# Side-chain swaps in an antibody Fv modelled against L-dopachrome isomerase

The starting design was an antibody Fv of 226 residues, modelled against a helical face of L-dopachrome isomerase from Sedentaria and its neighbouring loop. All structures, and all gains, losses and neutral effects described here, were computed rather than measured.

Target sequence: MPQFIINTNVPKAEIPPNMMAEVSELVSKLVGKPETYVATHVLPDQLMTFGGTTGRCALCTLYCIGKIGQEENKRYTAALMEKINRELKIDVDRMYIYYVDQERANVGWNGTTFA

Starting design: VH: EVQLQQSGAELVKPGASVKLSCTASGFTFISHYIHWVKQRPEQGLEWIGRIYPFRGKIRYDPKFQGKATITADTSSNSAYLQVSSLTSEDTAVYYCARMPESEDDEGYWGQGTSVTVSS VL: DIQMTQTTSSLSASLGDRVTISCRASQDVYKFVNWYQQKPDGTVKLLIYYTNKLQSGVPSRFSGSGSGTDYSLTISNLEQEDVATYFCQQFILSPYTFGGGTKLEIK

Modelled complex:
């Protein structure tokens, strides 16, 4: 169950209208799971610093049941940071992406879990 | 033995609509994307859109939005492409395909359906 | 939209040759590139997916490579049955655009 969350100090008005649809598709492609199960979330207008400064930055988390690992995460990071840079004008050295490999029993969906 | 069997050739008049079918066998239909591709003789392959039959999520190339309608029927393992308000620009071969969606996902094509729009 | 460019529209080679067909994406596609063969009768088959993975049933003389924006299909030991048009396709973001095709002929 992929979930991708972007916390950023970029103002809501500057979020491109198609960004979330394209990020949803990108996450689906990267982790190899149907887009039907992908959730994406942008939290704009956040009070944030990176390296002690208030310039554009982002703190992100990608949750997924499986598909999280050393080599996979390198590929995800390259693609997701390029996308965020292009859409939000955030330098790639002013982002973190944390990866969470979820247990099936701990993810609820459609009235049950993925166990 | 994955197969995508497409409906037969169509000769249609301008302004009409046509609905093309693509019947899948040899794989779990509801859990794979079905794509539609157009090929005019003067142009190469054009991606029209895709459907995920489970819950029916669809994506289109914006230039086919309103021109093309993709649907699926899980009870018959069939996907459909409807092309409306036909003009000579719609004369083409239309393919359905199961295409790779990840680094581990193989692909298979139907044989194509020729549509000729003639006045 | 991501554009896929195959600058060579036709190519002629001899039986047994090694040929390489190039494809350039307008932006990084992270190896999400497929290669397709279209025979003269219109039949289309996937050859290579995800840059370098061989489709089941495709001869090993077909191979793919690339990264970033530059991708290629290589055919070793060219055979008569390889007469076809070859298309690259990106599949990272919709619309999943194709290159313009490279027609291969045997002289």
């Amino acid at each position: 169950m992929p979930q991708f969350i972007i916390n950023t100090n970029v103002p809501k008005a500057e979020i491109p209208p198609n960004m979330m649809a394209e990020v949803s598709e990108l996450v689906s492609k990267l982790v190899g799971k149907p887009e039907t199960y992908v959730a994406t979330h942008v939290l704009p207008d956040q009070l944030m610093t990176f390296g002690g400064t208030t310039g554009r930055c982002a703190l992100c988390t990608l949750y997924c049941i499986g598909k999280i690992g050393q080599e996979e995460n390198k590929r995800y990071t390259a693609a997701l940071m390029e996308k965020i840079n292009r859409e939000l004008k955030i330098d790639v050295d002013r982002m973190y992406i944390y990866y969470v490999d979820q247990e099936r029993a701990n993810v609820g969906w459609n009235g049950t879990t993925f166990a | 033995e994955v197969q995508l069997q497409q409906s037969g050739a169509e000769l249609v008049k301008p302004g009409a609509s046509v609905k093309l079918s693509c019947t899948a066998s040899g794989f779990t239909f509801i859990s794979h994307y079905i794509h539609w591709v157009k090929q005019r003789p003067e142009q190469g392959l054009e991606w029209i859109g895709r459907i995920y039959p489970f819950r029916g999520k669809i994506r289109y190339d914006p230039k086919f939005q309103g021109k093309a309608t993709i649907t699926a029927d899980t009870s018959s393992n069939s996907a459909y492409l409807q092309v409306s308000s036909l003009t000579s620009e719609d004369t083409a071969v239309y393919y359905c395909a199961r295409m790779p969606e990840s680094e581990d996902d193989e692909g298979y094509w139907g044989q194509g359906t020729s549509v000729t729009v003639s006045s | 939209d991501i554009q896929m460019t195959q600058t060579t529209s036709s190519l002629s080679a001899s039986l047994g040759d090694r040929v390489t067909i190039s494809c350039r994406a307008s932006q990084d596609v992270y190896k999400f590139v497929n290669w397709y063969q279209q025979k003269p009768d219109g039949t289309v088959k996937l050859l290579i997916y995800y840059t370098n993975k061989l489709q089941s049933g495709v001869p090993s003389r077909f191979s793919g490579s690339g990264s970033g924006t530059d991708y290629s299909l290589t055919i070793s030991n060219l055979e008569q049955e390889d007469v076809a048009t070859y298309f690259c396709q990106q599949f990272i973001l919709s619309p999943y655009t194709f290159g313009g095709g490279t027609k291969l002929e045997i002289k």

Heavy- and light-chain residues carry the prefixes H: and L: and are numbered sequentially along each chain; unprefixed residues belong to the target. CDR-L3 lay along the helix bearing E25, L26 and K29, while CDR-L1 reached across to A79 and E82 on a second helix. CDR-H2 covered P34 through Y37, and CDR-H3 formed salt bridges with K29 and R75. Each mutant was built on the best design so far, called the baseline, and compared with it.

## 1. H:R59K + H:D104Q

H:R59, in CDR-H2, formed salt bridges with E25 and E35, packed against E25 and hydrogen-bonded to the A21 backbone. H:D104, in CDR-H3, only grazed K67. The mutant ranked lower. Lysine kept the salt bridges but lost the packing and backbone bond, while glutamine remained peripheral. The missing guanidinium group may have mattered, although the swaps were not separated.

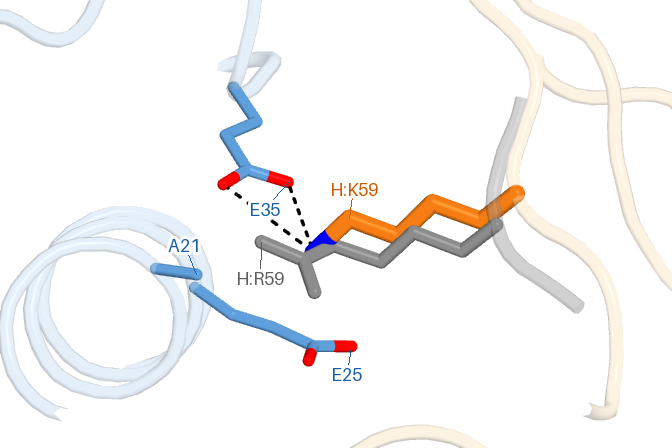
H:R59K near target A21, E25 and E35, with the old side chain gray, the new one orange and target residues blue. Throughout, dashed lines are the polar contacts of just the one model drawn; only those that persist from model to model count as bonds in the text.

## 2. H:R59L + L:F32I

This pair replaced the same arginine together with L:F32, a CDR-L1 residue resting on K29 and L30. The modelled interaction got weaker. Leucine, being uncharged, lost the salt bridges and scarcely reached E25, and isoleucine contacted only K29. The pose shifted, taking H:Y52 off P34. Either swap could have been responsible.

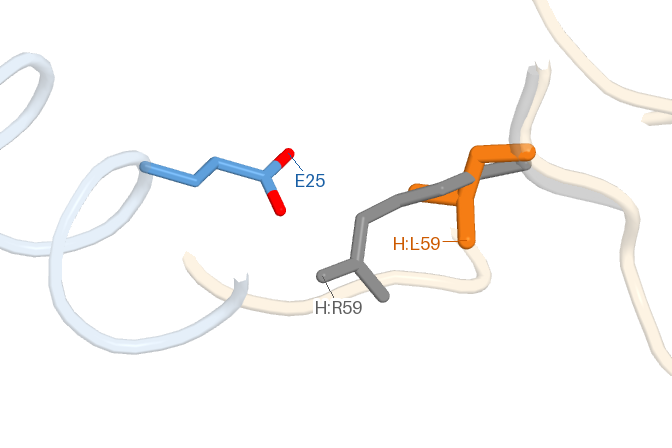
H:R59L near target E25, with the old binder superimposed on the new pose.

## 3. L:I92V

L:I92, in CDR-L3, packed against L26 and K29. Shortening it to valine was predicted to be beneficial, and the mutant became the baseline. Valine only brushed E25, L26 and K29, while L:Y30 gained packing on L26 and L:L93 lost it. The smaller side chain may have let its neighbours settle differently, but the contacts did not clearly explain the gain.

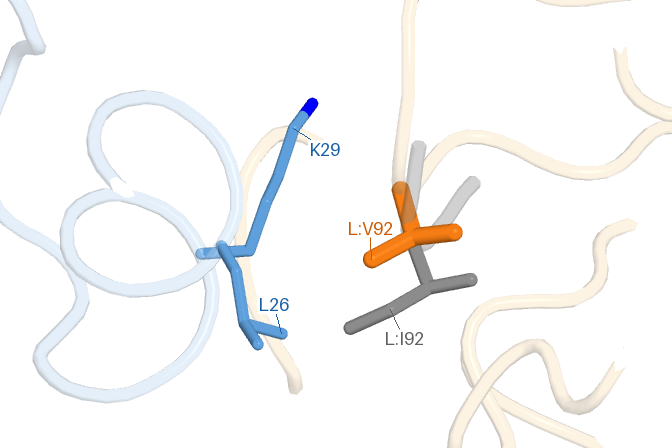
L:I92V beside target L26 and K29.

## 4. H:R50F + L:F32L

H:R50, in CDR-H2, paired with E35 but also lay near the like charge of K29; L:F32 covered K29 and L30. The combination was expected to hurt. Phenylalanine at H:50 made only marginal contact with E25, leucine missed L30, and the pose moved. Any relief of repulsion was apparently outweighed by the lost salt bridge, the lost packing or both.

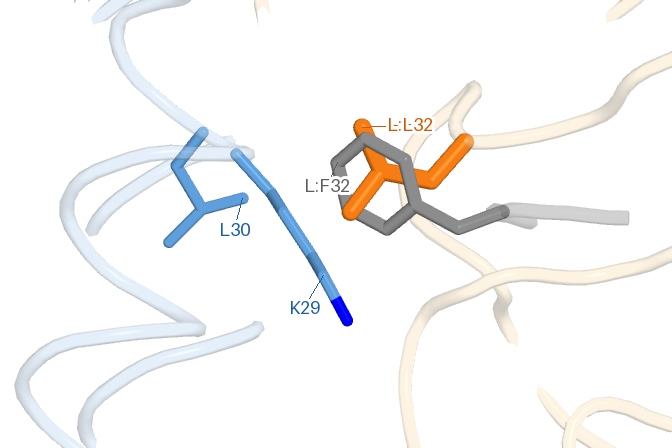
L:F32L beside target K29 and L30.

## 5. L:F32W

Here the phenylalanine over K29 and L30 was enlarged to tryptophan. This mutant ranked far lower. The indole packed on K29 and hydrogen-bonded to its backbone, but contact with L30 disappeared, as did the packing of L:Y30 on E82. A new hydrogen bond seemingly could not compensate for a poorer nonpolar fit.

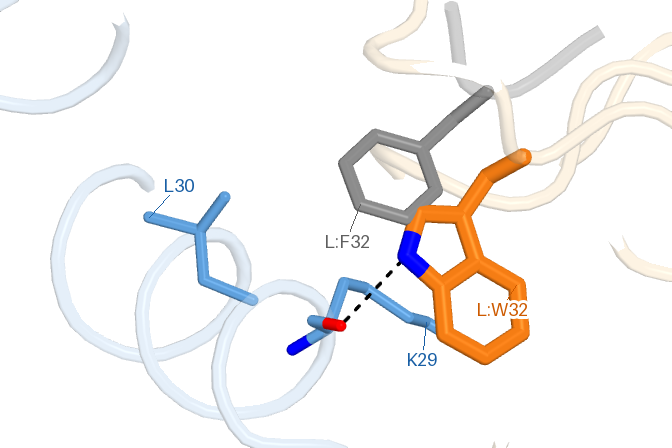
L:F32W with target K29 and L30.

## 6. H:R55Y + L:Y30H

In the baseline, H:R55 of CDR-H2 lay against W109 and hydrogen-bonded to N110. L:Y30 of CDR-L1 packed on L26, A79 and E82, with hydrogen bonds to E82 and R86. The swaps were predicted to be neutral together and were not kept. The new tyrosine packed on T36 and Y37, hydrogen-bonding to the latter; histidine retained A79 and E82 but lost L26 and R86. Gains and losses may have cancelled.

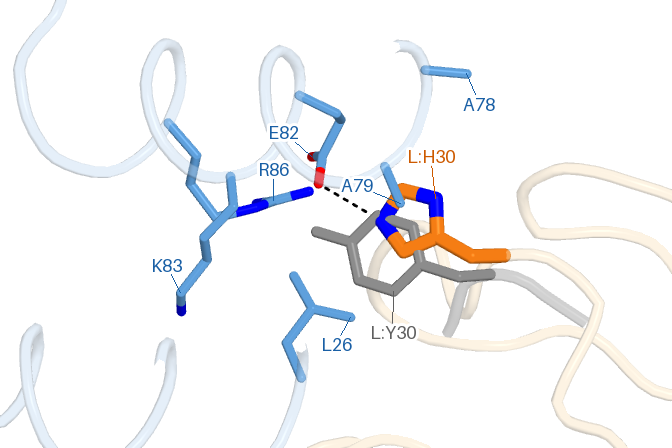
L:Y30H among target L26, A78, A79, E82, K83 and R86.

## 7. H:R50K + H:R55N

Both swaps replaced CDR-H2 arginines: H:R50, between E35 and K29, and H:R55, against W109 and N110. The modelled interaction got stronger, so both were carried forward. Asparagine formed a hydrogen bond with T36, and H:E103 gained packing on R75. Lysine remained near K29 and lost the E35 salt bridge, while H:Y33 lost its bond to the E35 backbone. A short polar side chain may suit T36, but neither swap could be credited individually.

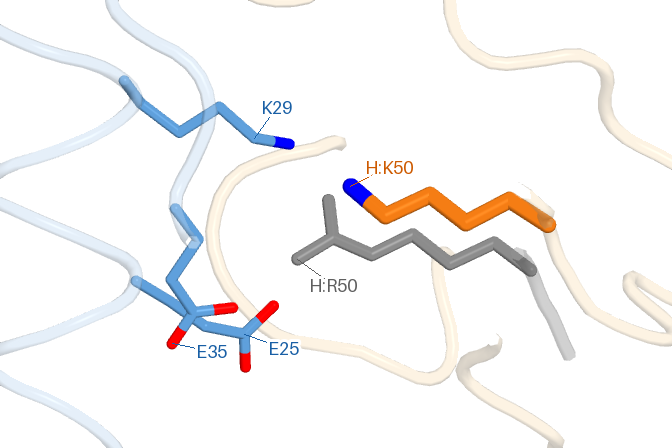
H:R50K near target E25, K29 and E35.

## 8. L:F91Y

L:F91, in CDR-L3, hydrogen-bonded to K29 through its own backbone. Adding a hydroxyl left the ranking essentially unchanged, and the baseline stood. Tyrosine made the same bond and nothing new, as is reasonable for a contact that does not use the side chain.

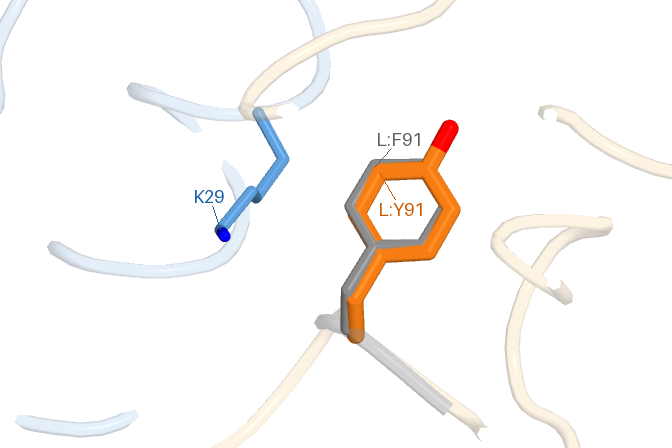
L:F91Y next to target K29.

## 9. H:F54Y + L:Y96R

H:F54, in CDR-H2, by now only skimmed Y37, whereas L:Y96, in CDR-L3, hydrogen-bonded to E25 and packed on K29. The pair was predicted to be deleterious. Tyrosine at H:54 stayed marginal. Arginine lost the contacts of L:Y96 and placed a positive charge beside K29, making it the likelier, though unproven, cause.

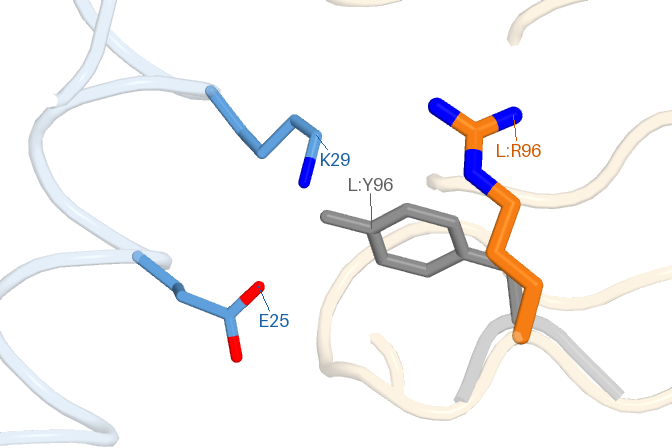
L:Y96R near target E25 and K29.

## 10. H:Y33I

H:Y33, in CDR-H1, was in light contact with P34, E35 and T36. The isoleucine mutant ranked below the baseline. It had no persistent target contact at this position, and packing on R75 and E25 was lost elsewhere. The tyrosine's reach or hydroxyl may have contributed more than its slight contacts suggested.

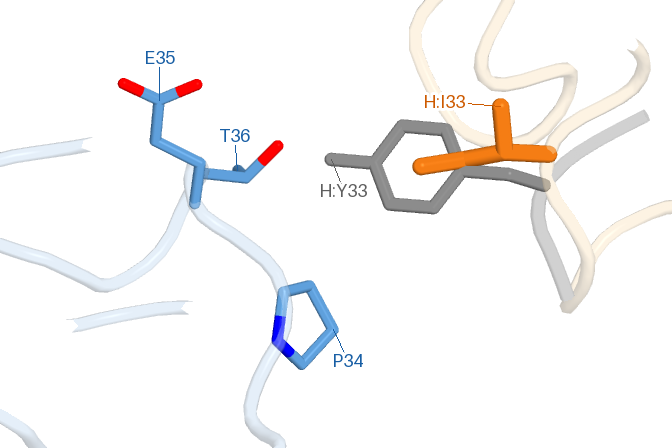
H:Y33I facing target P34, E35 and T36.

## 11. H:R59H

H:R59 still packed on E25 and bridged E25 and E35. Histidine in its place weakened the modelled interaction, retaining only a glancing contact with E35. Shorter and largely uncharged at neutral pH, it was probably unable to serve the glutamate pair.

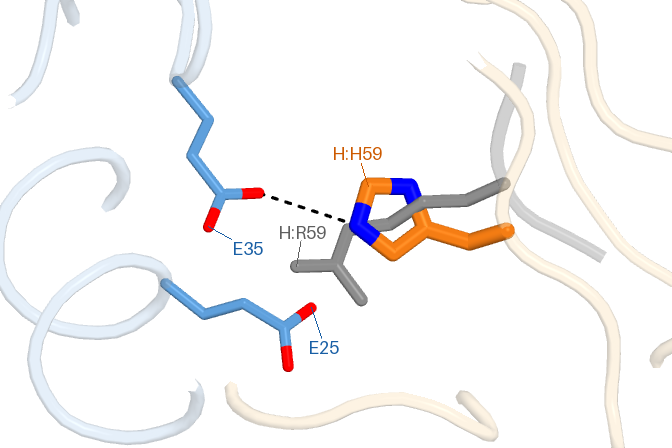
H:R59H near target E25 and E35.

## 12. H:R59K + L:Y30W

The arginine bridging E25 and E35 was exchanged along with the tyrosine spanning L26, A79, E82 and R86. The predicted effect was neutral, and neither swap was adopted. Lysine again preserved the salt bridges without the E25 packing. Tryptophan extended its packing to K83 and R86 and kept the hydrogen bond to E82, though not that to R86. Its larger surface may have offset a cost of the lysine.

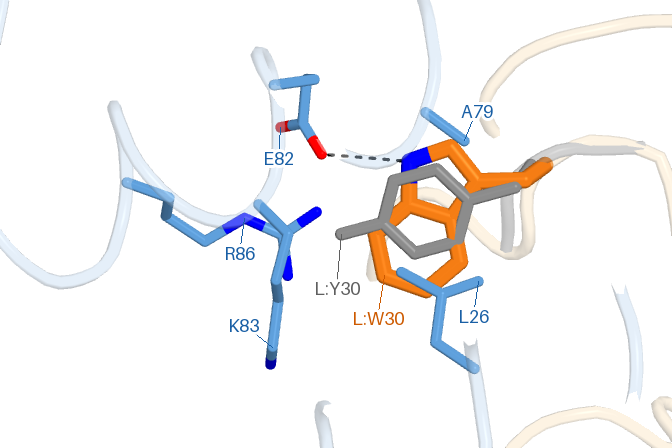
L:Y30W among target L26, A79, E82, K83 and R86.

## 13. L:F32L

Leucine alone now replaced the phenylalanine lying on K29 and L30. The modelled interaction became much weaker. Only K29 remained in contact, and the pose shifted: H:Y52 left P34, H:N55 lost T36 and H:R59 no longer packed on E25. New salt bridges from H:K50 and H:K57 did not rescue it. Every replacement at L:32 lost L30, suggesting that the phenyl ring fitted this spot closely and helped position the Fv.

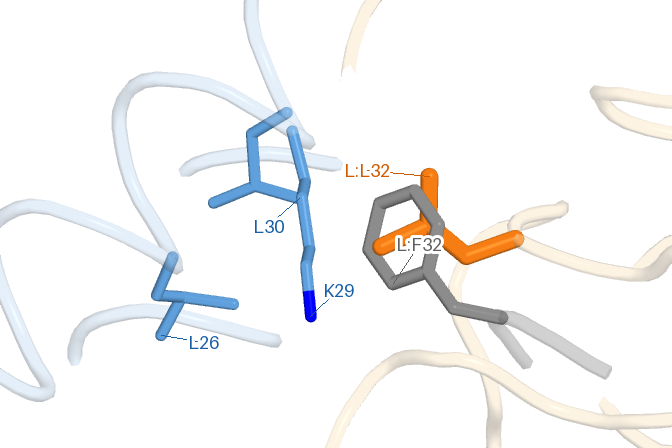
L:F32L with target L26, K29 and L30.

## 14. H:Y33F + L:S94Y

H:Y33 lightly touched P34 through T36, and L:S94, in CDR-L3, hydrogen-bonded to E25 through both backbone and side chain. Together the swaps were expected to hurt greatly. Phenylalanine made no lasting contact. The new tyrosine kept the backbone bond, packed on E25 and bonded to K29, but the serine's side-chain bond was gone, and CDR-H2 lost contacts with P34, T36 and E25. Crowding at L:94 was a plausible cause, as was removal of the H:33 hydroxyl.

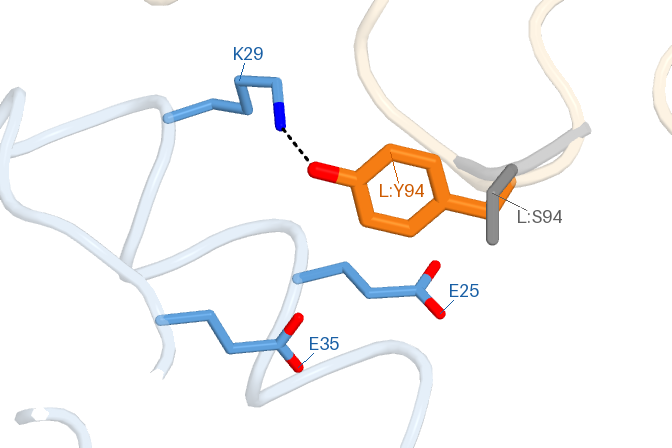
L:S94Y near target E25, K29 and E35.

## 15. L:Y96F

This swap removed the hydroxyl from the tyrosine that bonded to E25 and packed on K29. The mutant ranked lower. The ring still lay on K29, but the hydrogen bond vanished and L:L93 stopped packing on E25. This charged patch appeared to need a suitable polar partner at L:96.

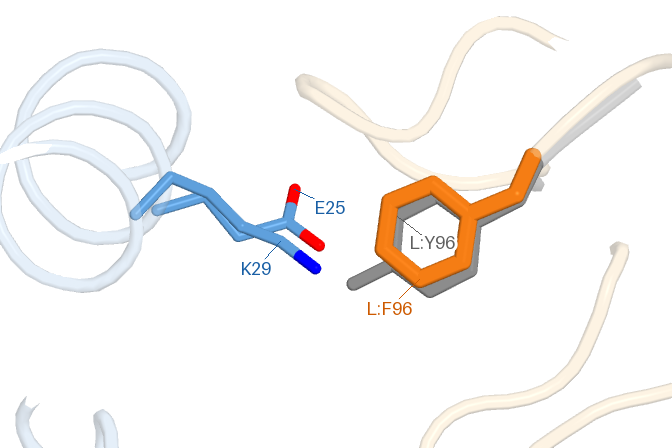
L:Y96F beside target E25 and K29.

## 16. H:K57F + L:Y96E

H:K57, in CDR-H2, had no stable target contact in the baseline, while L:Y96 engaged E25 and K29. The pair was expected to help and became the new baseline. Phenylalanine packed on E35 and T36, glutamate formed a salt bridge with K29, and H:Y33 regained its bond to the E35 backbone. Charge complementarity would fit the poorer results of mutants carrying arginine or phenylalanine at L:96, although the added packing at H:57 could also explain the gain.

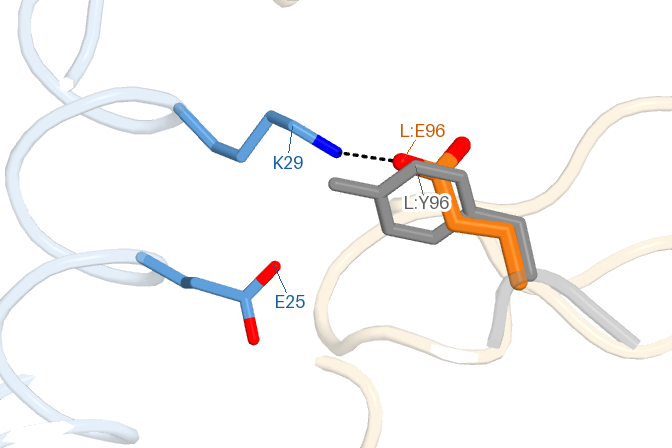
L:Y96E near target E25 and K29.

## 17. H:F57H + L:D28S

H:F57 rested on E35 and T36; L:D28, in CDR-L1, packed against E82 despite their like charges. The mutant ranked about level with the baseline, which was retained. Histidine preserved the packing, and serine removed the charge but only grazed E82 and R86. H:Y33 traded its E35 bond for packing on P34. Either ring seemed acceptable at H:57, unless opposing effects masked a difference.

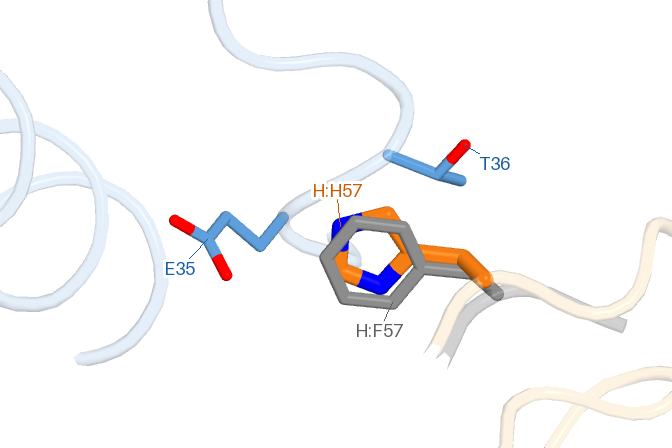
H:F57H against target E35 and T36.

## The final design and the target's preferences

The best design was mutant 16, carrying H:R50K + H:R55N + H:K57F + L:I92V + L:Y96E. It ranked far higher than the start, with a confidently predicted interface.

Final design: VH: EVQLQQSGAELVKPGASVKLSCTASGFTFISHYIHWVKQRPEQGLEWIGKIYPFNGFIRYDPKFQGKATITADTSSNSAYLQVSSLTSEDTAVYYCARMPESEDDEGYWGQGTSVTVSS VL: DIQMTQTTSSLSASLGDRVTISCRASQDVYKFVNWYQQKPDGTVKLLIYYTNKLQSGVPSRFSGSGSGTDYSLTISNLEQEDVATYFCQQFVLSPETFGGGTKLEIK

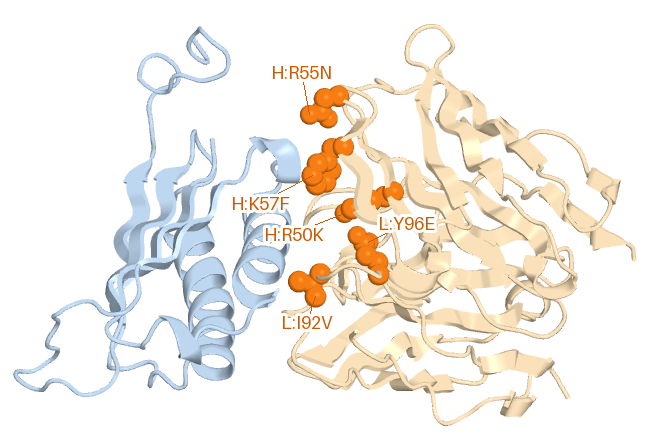
The whole final complex, with the target pale blue, the binder pale orange and side chains differing from the start as orange spheres.

The predictions favored an interface centred on E25, K29 and L30. K29 was met by the acidic H:E101 and L:E96, the backbone of L:F91 and the ring of L:F32, which also covered L30. E25 and E35 were best served by a long cation at H:59, preferably arginine, with the small L:S94 also bonding to E25. Valine was preferred to isoleucine beside L26.

Around this centre, the models favored tyrosine at H:33, ring packing on P34 through T36 from H:52 and H:57, and a short polar H:55, although the choices at H:55, H:57 and L:96 emerged only from paired swaps. L:30 accepted several aromatic side chains in paired mutants, and L:91 accepted tyrosine.

The changes to avoid, by these predictions, were any tested replacement of L:F32 or H:Y33, an uncharged H:59, a purely nonpolar L:96 and, less certainly, a cationic L:96 or bulky L:94. Additional salt bridges or hydrogen bonds did not make up for losing the fit over K29 and L30.